# Substitutions in a minibinder against cytochrome c class II

The starting design is an 85-residue, three-helix minibinder set against a mostly helical surface of cytochrome c class II from Thioalkalivibrio. All structures and binding effects described here are computed, not measured.

Target sequence: MKGNFNRAAFILPEKENHNMKKLFLRSLPVALLGAMMMTGTAQAVDPEDAIEYRQGVFKAFSWNFGPMAGMAQGEIPFNEEMFLERADQLARLADMPWQGFTEGSDLGETDAMMEVWEDQETWEQKIADFEEEVSRMTALIDEGADEMQLRRQAGEIGQSCKACHDSFRAD

Starting design: EERVSPAQIEKLKQVLEDKNEGFQNIVENHPGLVTDEIQFQYEFSKKILKLFEDSLDIYENSKDEDERDEALDTIDSLYIIYVLL

Backbone model:
Amino acid sequence: MKGNFNRAAFILPEKENHNMKKLFLRSLPVALLGAMMMTGTAQAVDPEDAIEYRQGVFKAFSWNFGPMAGMAQGEIPFNEEMFLERADQLARLADMPWQGFTEGSDLGETDAMMEVWEDQETWEQKIADFEEEVSRMTALIDEGADEMQLRRQAGEIGQSCKACHDSFRAD
Amino acid sequence: EERVSPAQIEKLKQVLEDKNEGFQNIVENHPGLVTDEIQFQYEFSKKILKLFEDSLDIYENSKDEDERDEALDTIDSLYIIYVLL
């Protein structure tokens, strides 16, 4: 990968580049190397960026799951094509928020409780429960489940969301 | 196991109103950007805002304790979906 922390378009070894390189090597390289070391190795995620990341993924959750829940509860008519499409999108998103719960991101503008970082076992269990309910929806869809089964499983997904927030929701 | 506070209810109201207003602005002022998906999300946001408003009215004004409790559960579920998620 360019993990490409490494490839030098620095093959600047043409003769013309040699003159420029020599000038750079005399005065710029030391400062540049120092700056690169400071930036390249210190790329810890800013806590506010981590908060914004997980909040953004959760907005994508609600974008897809909101209509599914609405169909399951009868707030809008059940539309199988729409339901299946949103369920597929939710399944693709299901494991994405958790990387945004970095150490130190319990500070600032967040509703997450300290227990997210202090009770890892319960946190991981609630994540696993949620992902399992989403996976169960995918399995039901693959099996050709009917509307009643799909609506019921959306309810189970909603309950897993609630269970996690009940354990870790800020007052 | 606490359900939404008055401050959280006010936050939810603002979030749902802002979402509906944002979609309304797209539909009314930027019709070239309106896909079937955007049109659906706008119509859905109106239904969810109405659900919230009706539930809040019941929670604040109903004399039936069971109705108020169910309305608060609805409001709490919306907060989870639209503010926390």
């Amino acid at each position: 990968m360019k993990g490409n922390f490494n490839r030098a378009a620095f093959i600047l070894p043409e003769k013309e580049n040699h003159n420029m390189k020599k000038l750079f090597l005399r005065s710029l390289p030391v400062a540049l190397l120092g700056a690169m070391m400071m930036t390249g190795t210190a790329q810890a995620v800013d806590p506010e960026d981590a908060i914004e990341y997980r909040q953004g993924v959760f907005k994508a959750f609600s974008w897809n799951f909101g209509p599914m829940a609405g169909m399951a509860q009868g707030e809008i008519p059940f539309n199988e094509e729409m339901f299946l499409e949103r369920a597929d999108q939710l399944a693709r998103l299901a494991d994405m928020p958790w990387q945004g719960f970095t150490e130190g991101s319990d500070l600032g503008e967040t509703d997450a409780m300290m227990e997210v970082w202090e009770d890892q076992e319960t946190w991981e269990q609630k994540i696993a429960d949620f992902e399992e309910e989403v996976s169960r929806m995918t399995a039901l869809i693959d099996e050709g489940a009917d509307e009643m089964q799909l609506r019921r499983q959306a309810g189970e997904i909603g309950q897993s969301c609630k269970a996690c927030h009940d354990s870790f929701r800020a007052d | 196991e606490e359900r939404v506070s008055p401050a959280q209810i006010e936050k939810l109201k603002q979030v749902l109103e802002d979402k509906n207003e944002g979609f309304q602005n797209i539909v009314e002022n930027h019709p070239g950007l309106v896909t079937d998906e955007i049109q659906f999300q706008y119509e859905f946001s109106k239904k969810i805002l109405k659900l919230f408003e009706d539930s809040l009215d019941i929670y604040e004004n109903s004399k039936d304790e069971d109705e108020r409790d169910e309305a608060l559960d609805t409001i709490d579920s919306l907060y989870i979906i639209y503010v926390l998620l």

The binder's second helix supplies much of the interface. Its E37 and Q41 hydrogen-bond to target W63, while its F40, F44, K47 and L51 lie across a patch that includes target P67, E75 and I76. Binder F23, on the first helix, also meets target W63. The third helix and both chain ends sit by target C161, K162, H165 and D166. Each variant is built from and compared with the working design, meaning the best one so far.

## D76->W

D76->W leaves the binder's predicted hold on the target about as it was. On the binder's third helix, aspartate forms a salt bridge with target K162, which tryptophan only grazes. Elsewhere, binder I81 meets target F65, and binder E1 loses its unfavorable approach to target D166. These shifts may offset the missing bridge, or the bridge may be worth little. D76 stays.

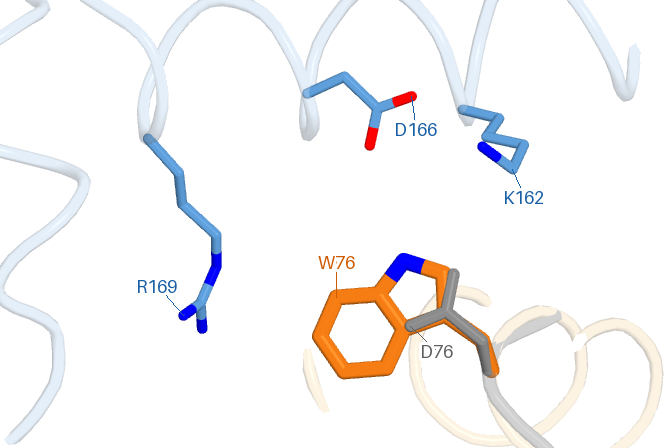
D76->W beside target K162, D166 and R169, with the old side chain in gray, the new one in orange and target residues in blue. These views use one predicted model apiece and draw its polar contacts as dashes; a bond that most other predictions lack is treated as absent in the text.

## Y79->F

After Y79->F, the binder is expected to roughly match the working design in affinity. This third-helix tyrosine has no consistent partner, whereas phenylalanine, lacking the hydroxyl, rests against target R169. Binder Q8 reaches target D171, and binder I80 replaces L85 against target C161. The new contacts bring no clear advantage, and Y79 is retained.

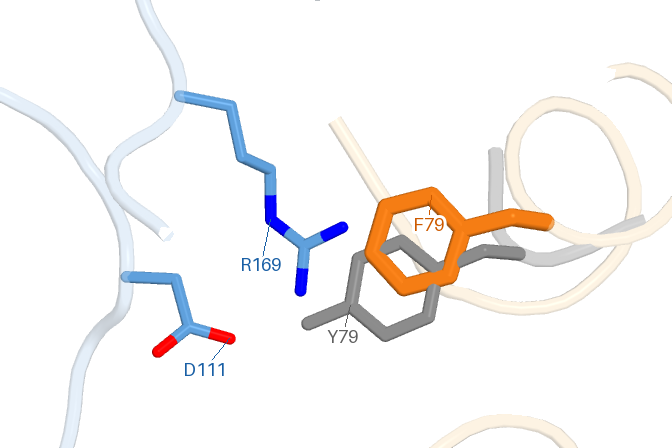
Y79->F with target D111 and R169.

## E37->D

For E37->D, predicted binding deteriorates sharply relative to the working design. From the second helix, glutamate hydrogen-bonds to target W63 and forms a salt bridge with target R86. With aspartate, the binder cannot be placed reliably. The charge is the same but the side chain is one methylene shorter, which suggests that reach matters here. E37 stays.

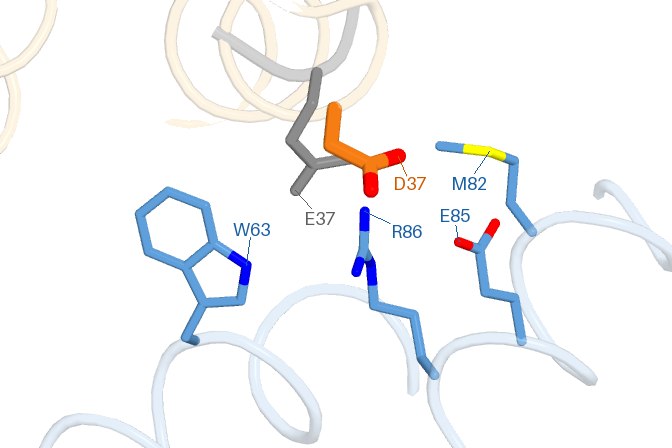
E37->D with target W63, M82, E85 and R86.

## Y82->Q

Y82->Q loosens the modelled hold compared with the working design. The third-helix tyrosine lightly brushes target K59 and G66, and glutamine makes similarly faint contact with target S62 and G66. Binder I81 and L85 even gain contacts, so the interface does not readily explain the loss. The ring may help support the binder's own fold, and it is kept.

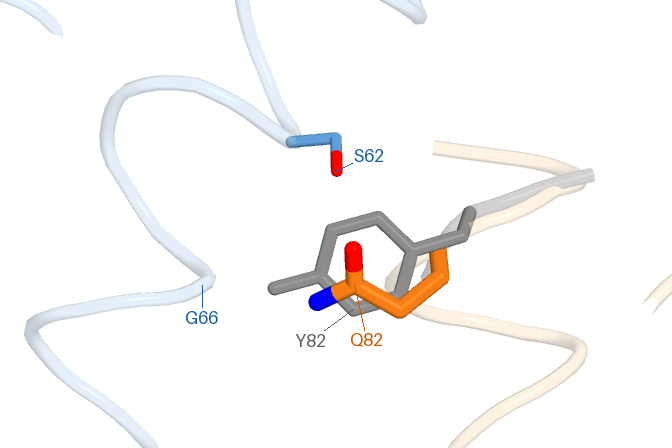
Y82->Q with target S62 and G66.

## L85->I

After L85->I, computed affinity is on a par with the working design. At the binder's C-terminus, leucine lies against target C161, and isoleucine extends that contact to target F61 and F65. Both are hydrophobic and of equal size, which may be why they serve about equally well. L85 remains.

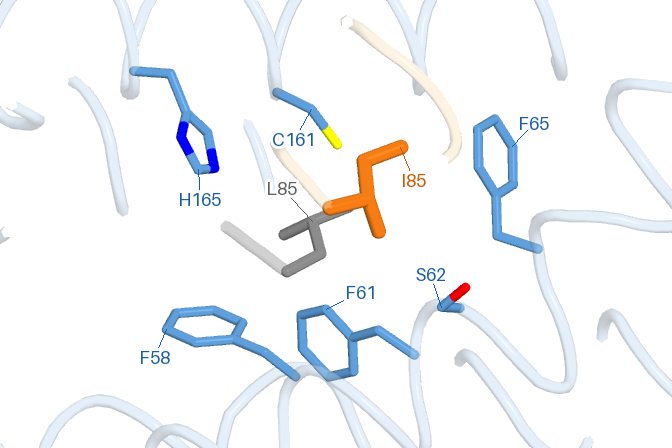
L85->I with target F61, F65, C161 and their neighbors.

## F23->W

With F23->W, predicted binding falls below that of the working design. Either ring on the first helix sits against target W63, but with tryptophan, binder F40 loses contact with target R86. The larger indole plausibly crowds this area and disturbs the neighboring helix. The substitution is dropped.

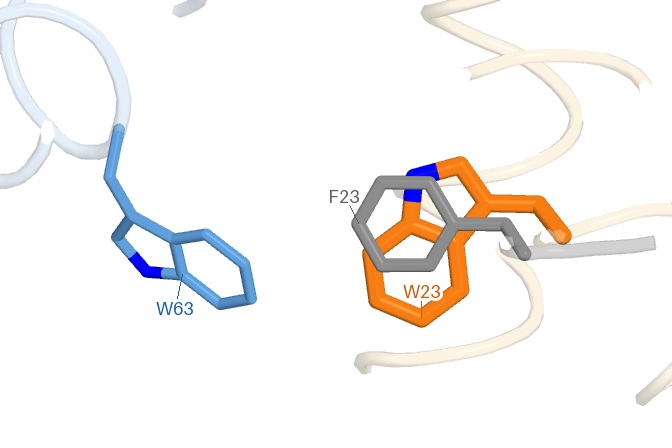
F23->W with target W63.

## R3->P

R3->P leaves the computed hold essentially unchanged. Neither arginine nor proline keeps a lasting target contact from this spot in the binder's N-terminal loop. Removing the charge and restricting the backbone seem to matter little here, and the working design keeps R3.

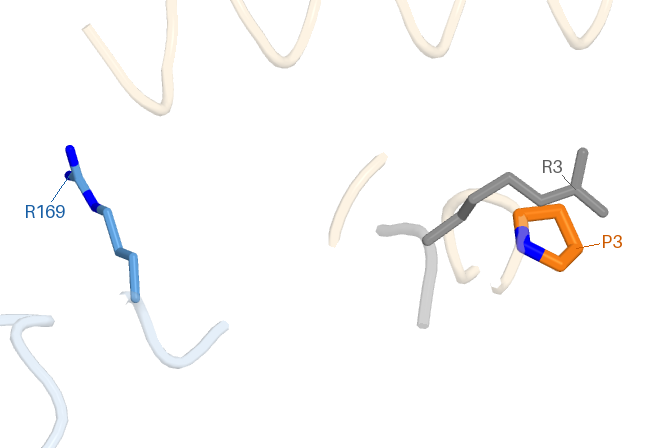
R3->P with target R169.

## E2->K

After E2->K, the binder is predicted to gain affinity over the working design. Glutamate in the N-terminal loop only skims target R169. Lysine forms a salt bridge with target D171, and its backbone hydrogen-bonds to target R169. A positive charge probably suits this acid-bearing stretch better than a negative one. The repulsion between binder E1 and target D166 also disappears, although earlier variants lose it without benefit. K2 is carried forward.

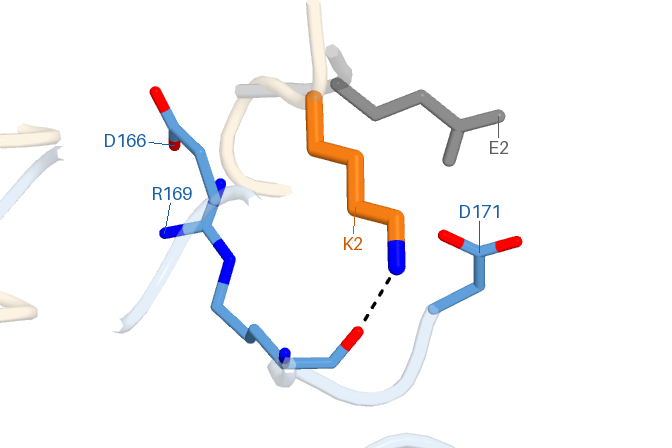
E2->K with target D166, R169 and D171, the old binder superimposed on the new pose.

## K47->A

For K47->A, modelled binding weakens relative to the working design, which now carries K2. Lysine on the second helix lies along target I76, which alanine hardly reaches. The hydrocarbon part of lysine probably provides useful nonpolar cover. New contacts from binder Q8 to target D171 and binder F40 to target M71 do not compensate, so K47 stays.

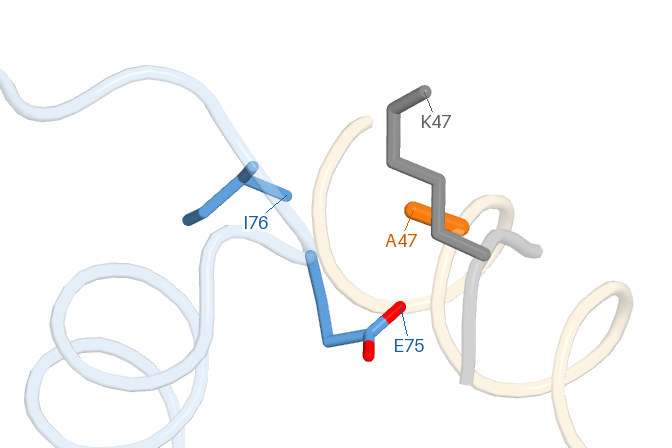
K47->A with target E75 and I76.

## E37->Y

E37->Y leaves the predicted hold far looser than that of the working design. Glutamate links target W63 and R86, whereas the tyrosine variant has no dependable placement. A bulky neutral ring cannot form the salt bridge and may not fit the space. E37 is kept.

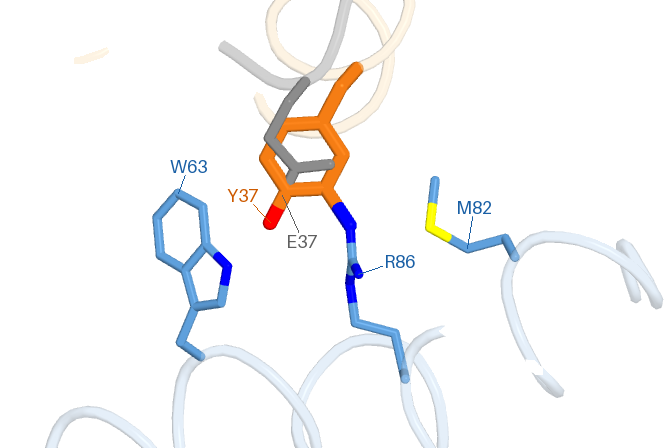
E37->Y with target W63, M82 and R86.

## E37->D alongside K2

After E37->D, this time with binder K2 present, a large loss in affinity is expected against the working design. The complex again becomes too uncertain for its contacts to be read. The N-terminal salt bridge apparently cannot make up for shortening the side chain that reaches target W63 and R86. Glutamate stays.

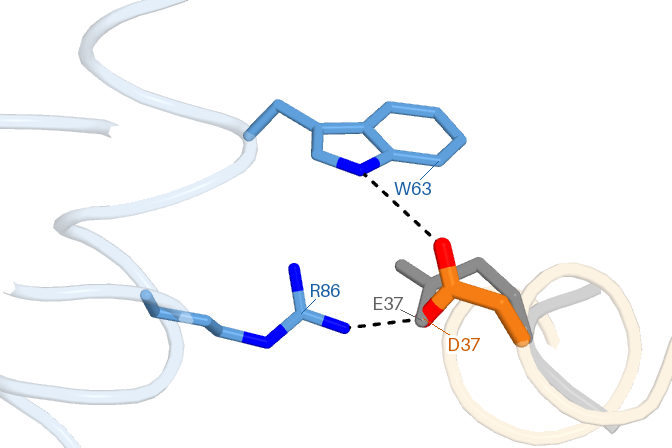
E37->D with target W63 and R86.

## L51->P

With L51->P, predicted binding persists at about the level of the working design. Leucine on the second helix leans on target E75, while proline makes only glancing contact. Binder K11 gains a salt bridge with target D111, and binder L84 leaves target H165 and R169. Proline usually strains a helix, yet no net cost appears here. L51 is retained.

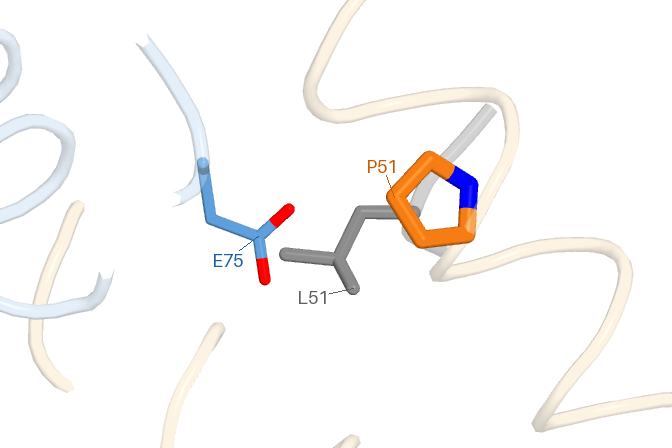
L51->P with target E75.

## F40->I

F40->I greatly loosens the computed hold compared with the working design. The second-helix phenylalanine nestles among target P67, I76, M82 and R86, and no trustworthy arrangement emerges with isoleucine. Hydrophobicity alone seems insufficient, since a shorter, branched side chain probably cannot fill the space the flat ring occupies. F40 stays.

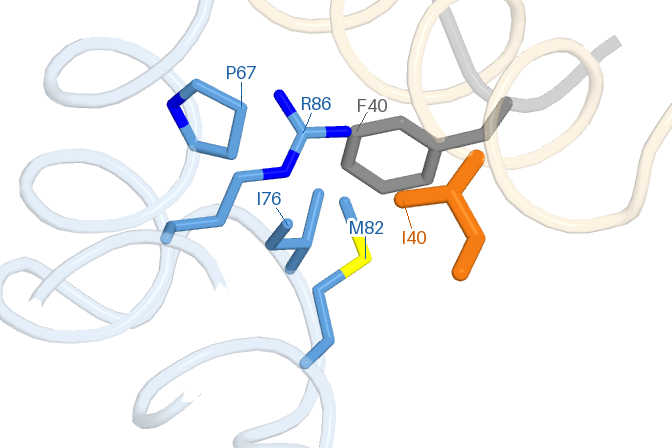
F40->I with target P67, I76, M82 and R86.

## I80->E

After I80->E, the binder is predicted to lose affinity relative to the working design. Isoleucine on the third helix rests against target K162 and H165. Glutamate still touches the lysine and hydrogen-bonds to the histidine, which binder L84 and L85 also engage in new ways. The cost of stripping water from a carboxylate may outweigh these additions. I80 remains.

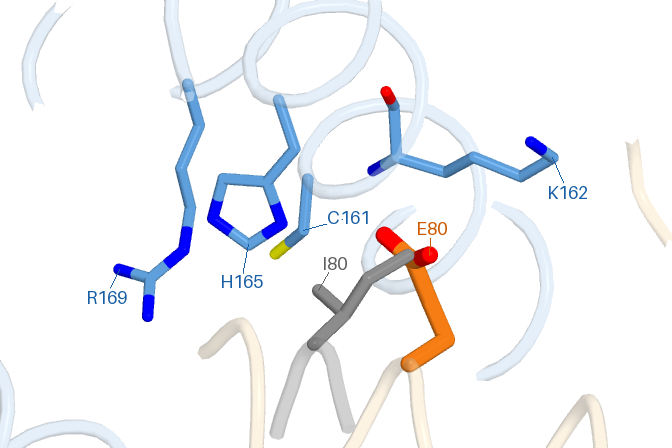
I80->E with target C161, K162, H165 and R169.

## F23->L

For F23->L, predicted binding improves greatly over the working design. Leucine on the first helix touches target W63 more lightly than phenylalanine does, and the new contacts appear elsewhere. Binder E1 forms a salt bridge with target K162, and binder Q8 hydrogen-bonds to the backbone of target A170 and meets D171. Binder L84 leaves target H165 and R169.

Given the setback with tryptophan at this position, less bulk beside target W63 may let the whole binder settle better. L23 joins K2 in the working design.

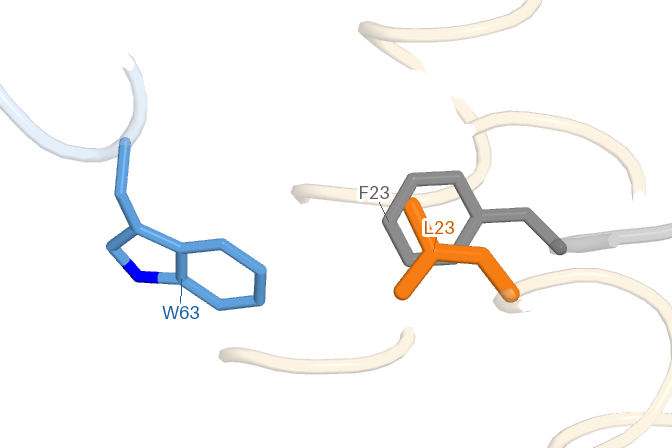
F23->L with target W63.

## I38->V

I38->V leaves the modelled hold much looser than that of the updated working design. Isoleucine on the second helix contacts target W63, but valine, one methyl group smaller, has no stable partner. Binder Y79 and I81 also lose hydrogen bonds to target D111 and S62 respectively, and binder L84 parts from target Q55. A small gap may thus shift the binder enough to affect distant contacts. I38 stays.

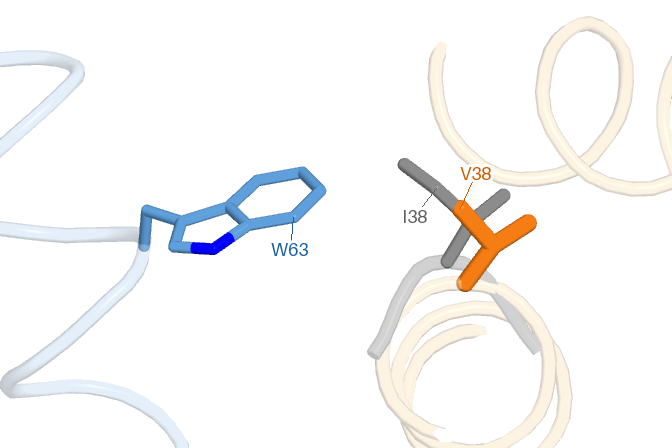
I38->V with target W63.

## L84->P

After L84->P, the binder shows a large predicted gain in affinity over the working design. In the C-terminal loop, leucine now lies against target Q55, F58 and K59, and proline keeps Q55 and F58. The backbone of binder K2 gains a hydrogen bond to target D166, while binder Q8, I81 and L85 give up some interactions. The contacts alone do not explain the gain. Proline may hold the tail in a shape that fits the target, lowering the cost of ordering it. P84 is carried forward.

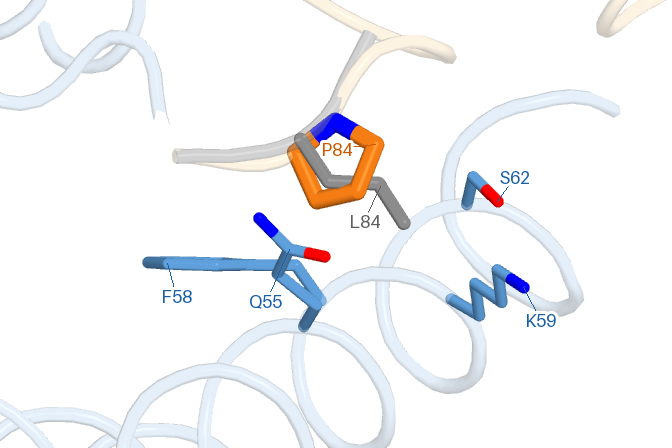
L84->P with target Q55, F58, K59 and S62.

## E2->K + F23->L + L84->P

The best design overall combines these substitutions. It is predicted to bind far better than the starting design, and its interface is modelled with confidence.

Final design: EKRVSPAQIEKLKQVLEDKNEGLQNIVENHPGLVTDEIQFQYEFSKKILKLFEDSLDIYENSKDEDERDEALDTIDSLYIIYVPL

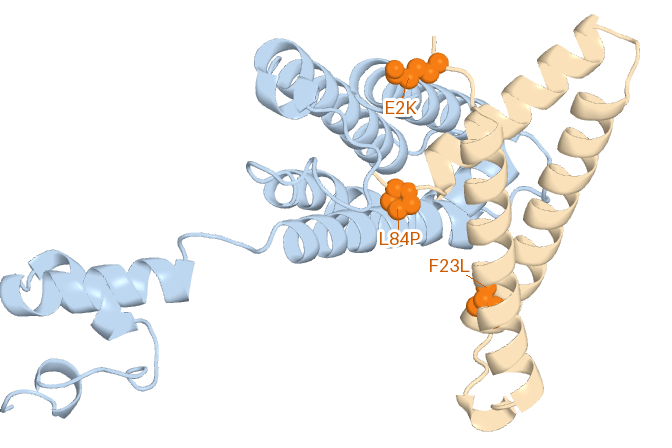
The whole final complex, with the target in pale blue, the binder in pale orange and the side chains of E2->K + F23->L + L84->P as orange spheres.

## What this target wants from a binder

The predictions favor an interface anchored by the binder's second helix. Position 37 needs the length and charge of glutamate to span target W63 and R86, position 38 prefers isoleucine against target W63, and position 40 prefers a phenylalanine ring among target P67, I76, M82 and R86. Binder Q41 and F44 line the same face but are untested. Nearby, the binder does best with a long side chain at 47 and with leucine rather than an aromatic at 23.

Toward the binder's ends, the predictions favor lysine at 2 facing target D171, nonpolar isoleucine at 80, tyrosine at 82 and proline at 84. Binder positions 3, 51, 76, 79 and 85 tolerate the substitutions tried, though Y79 and L85 engage the target more fully in the final complex and may be less forgiving there.

The computed results argue against shortening binder residues 37, 38 or 47, replacing the rings at 40 or 82, adding bulk at 23 or 37, and putting an acid at 80. Around target W63, even a conservative substitution can carry a large predicted cost.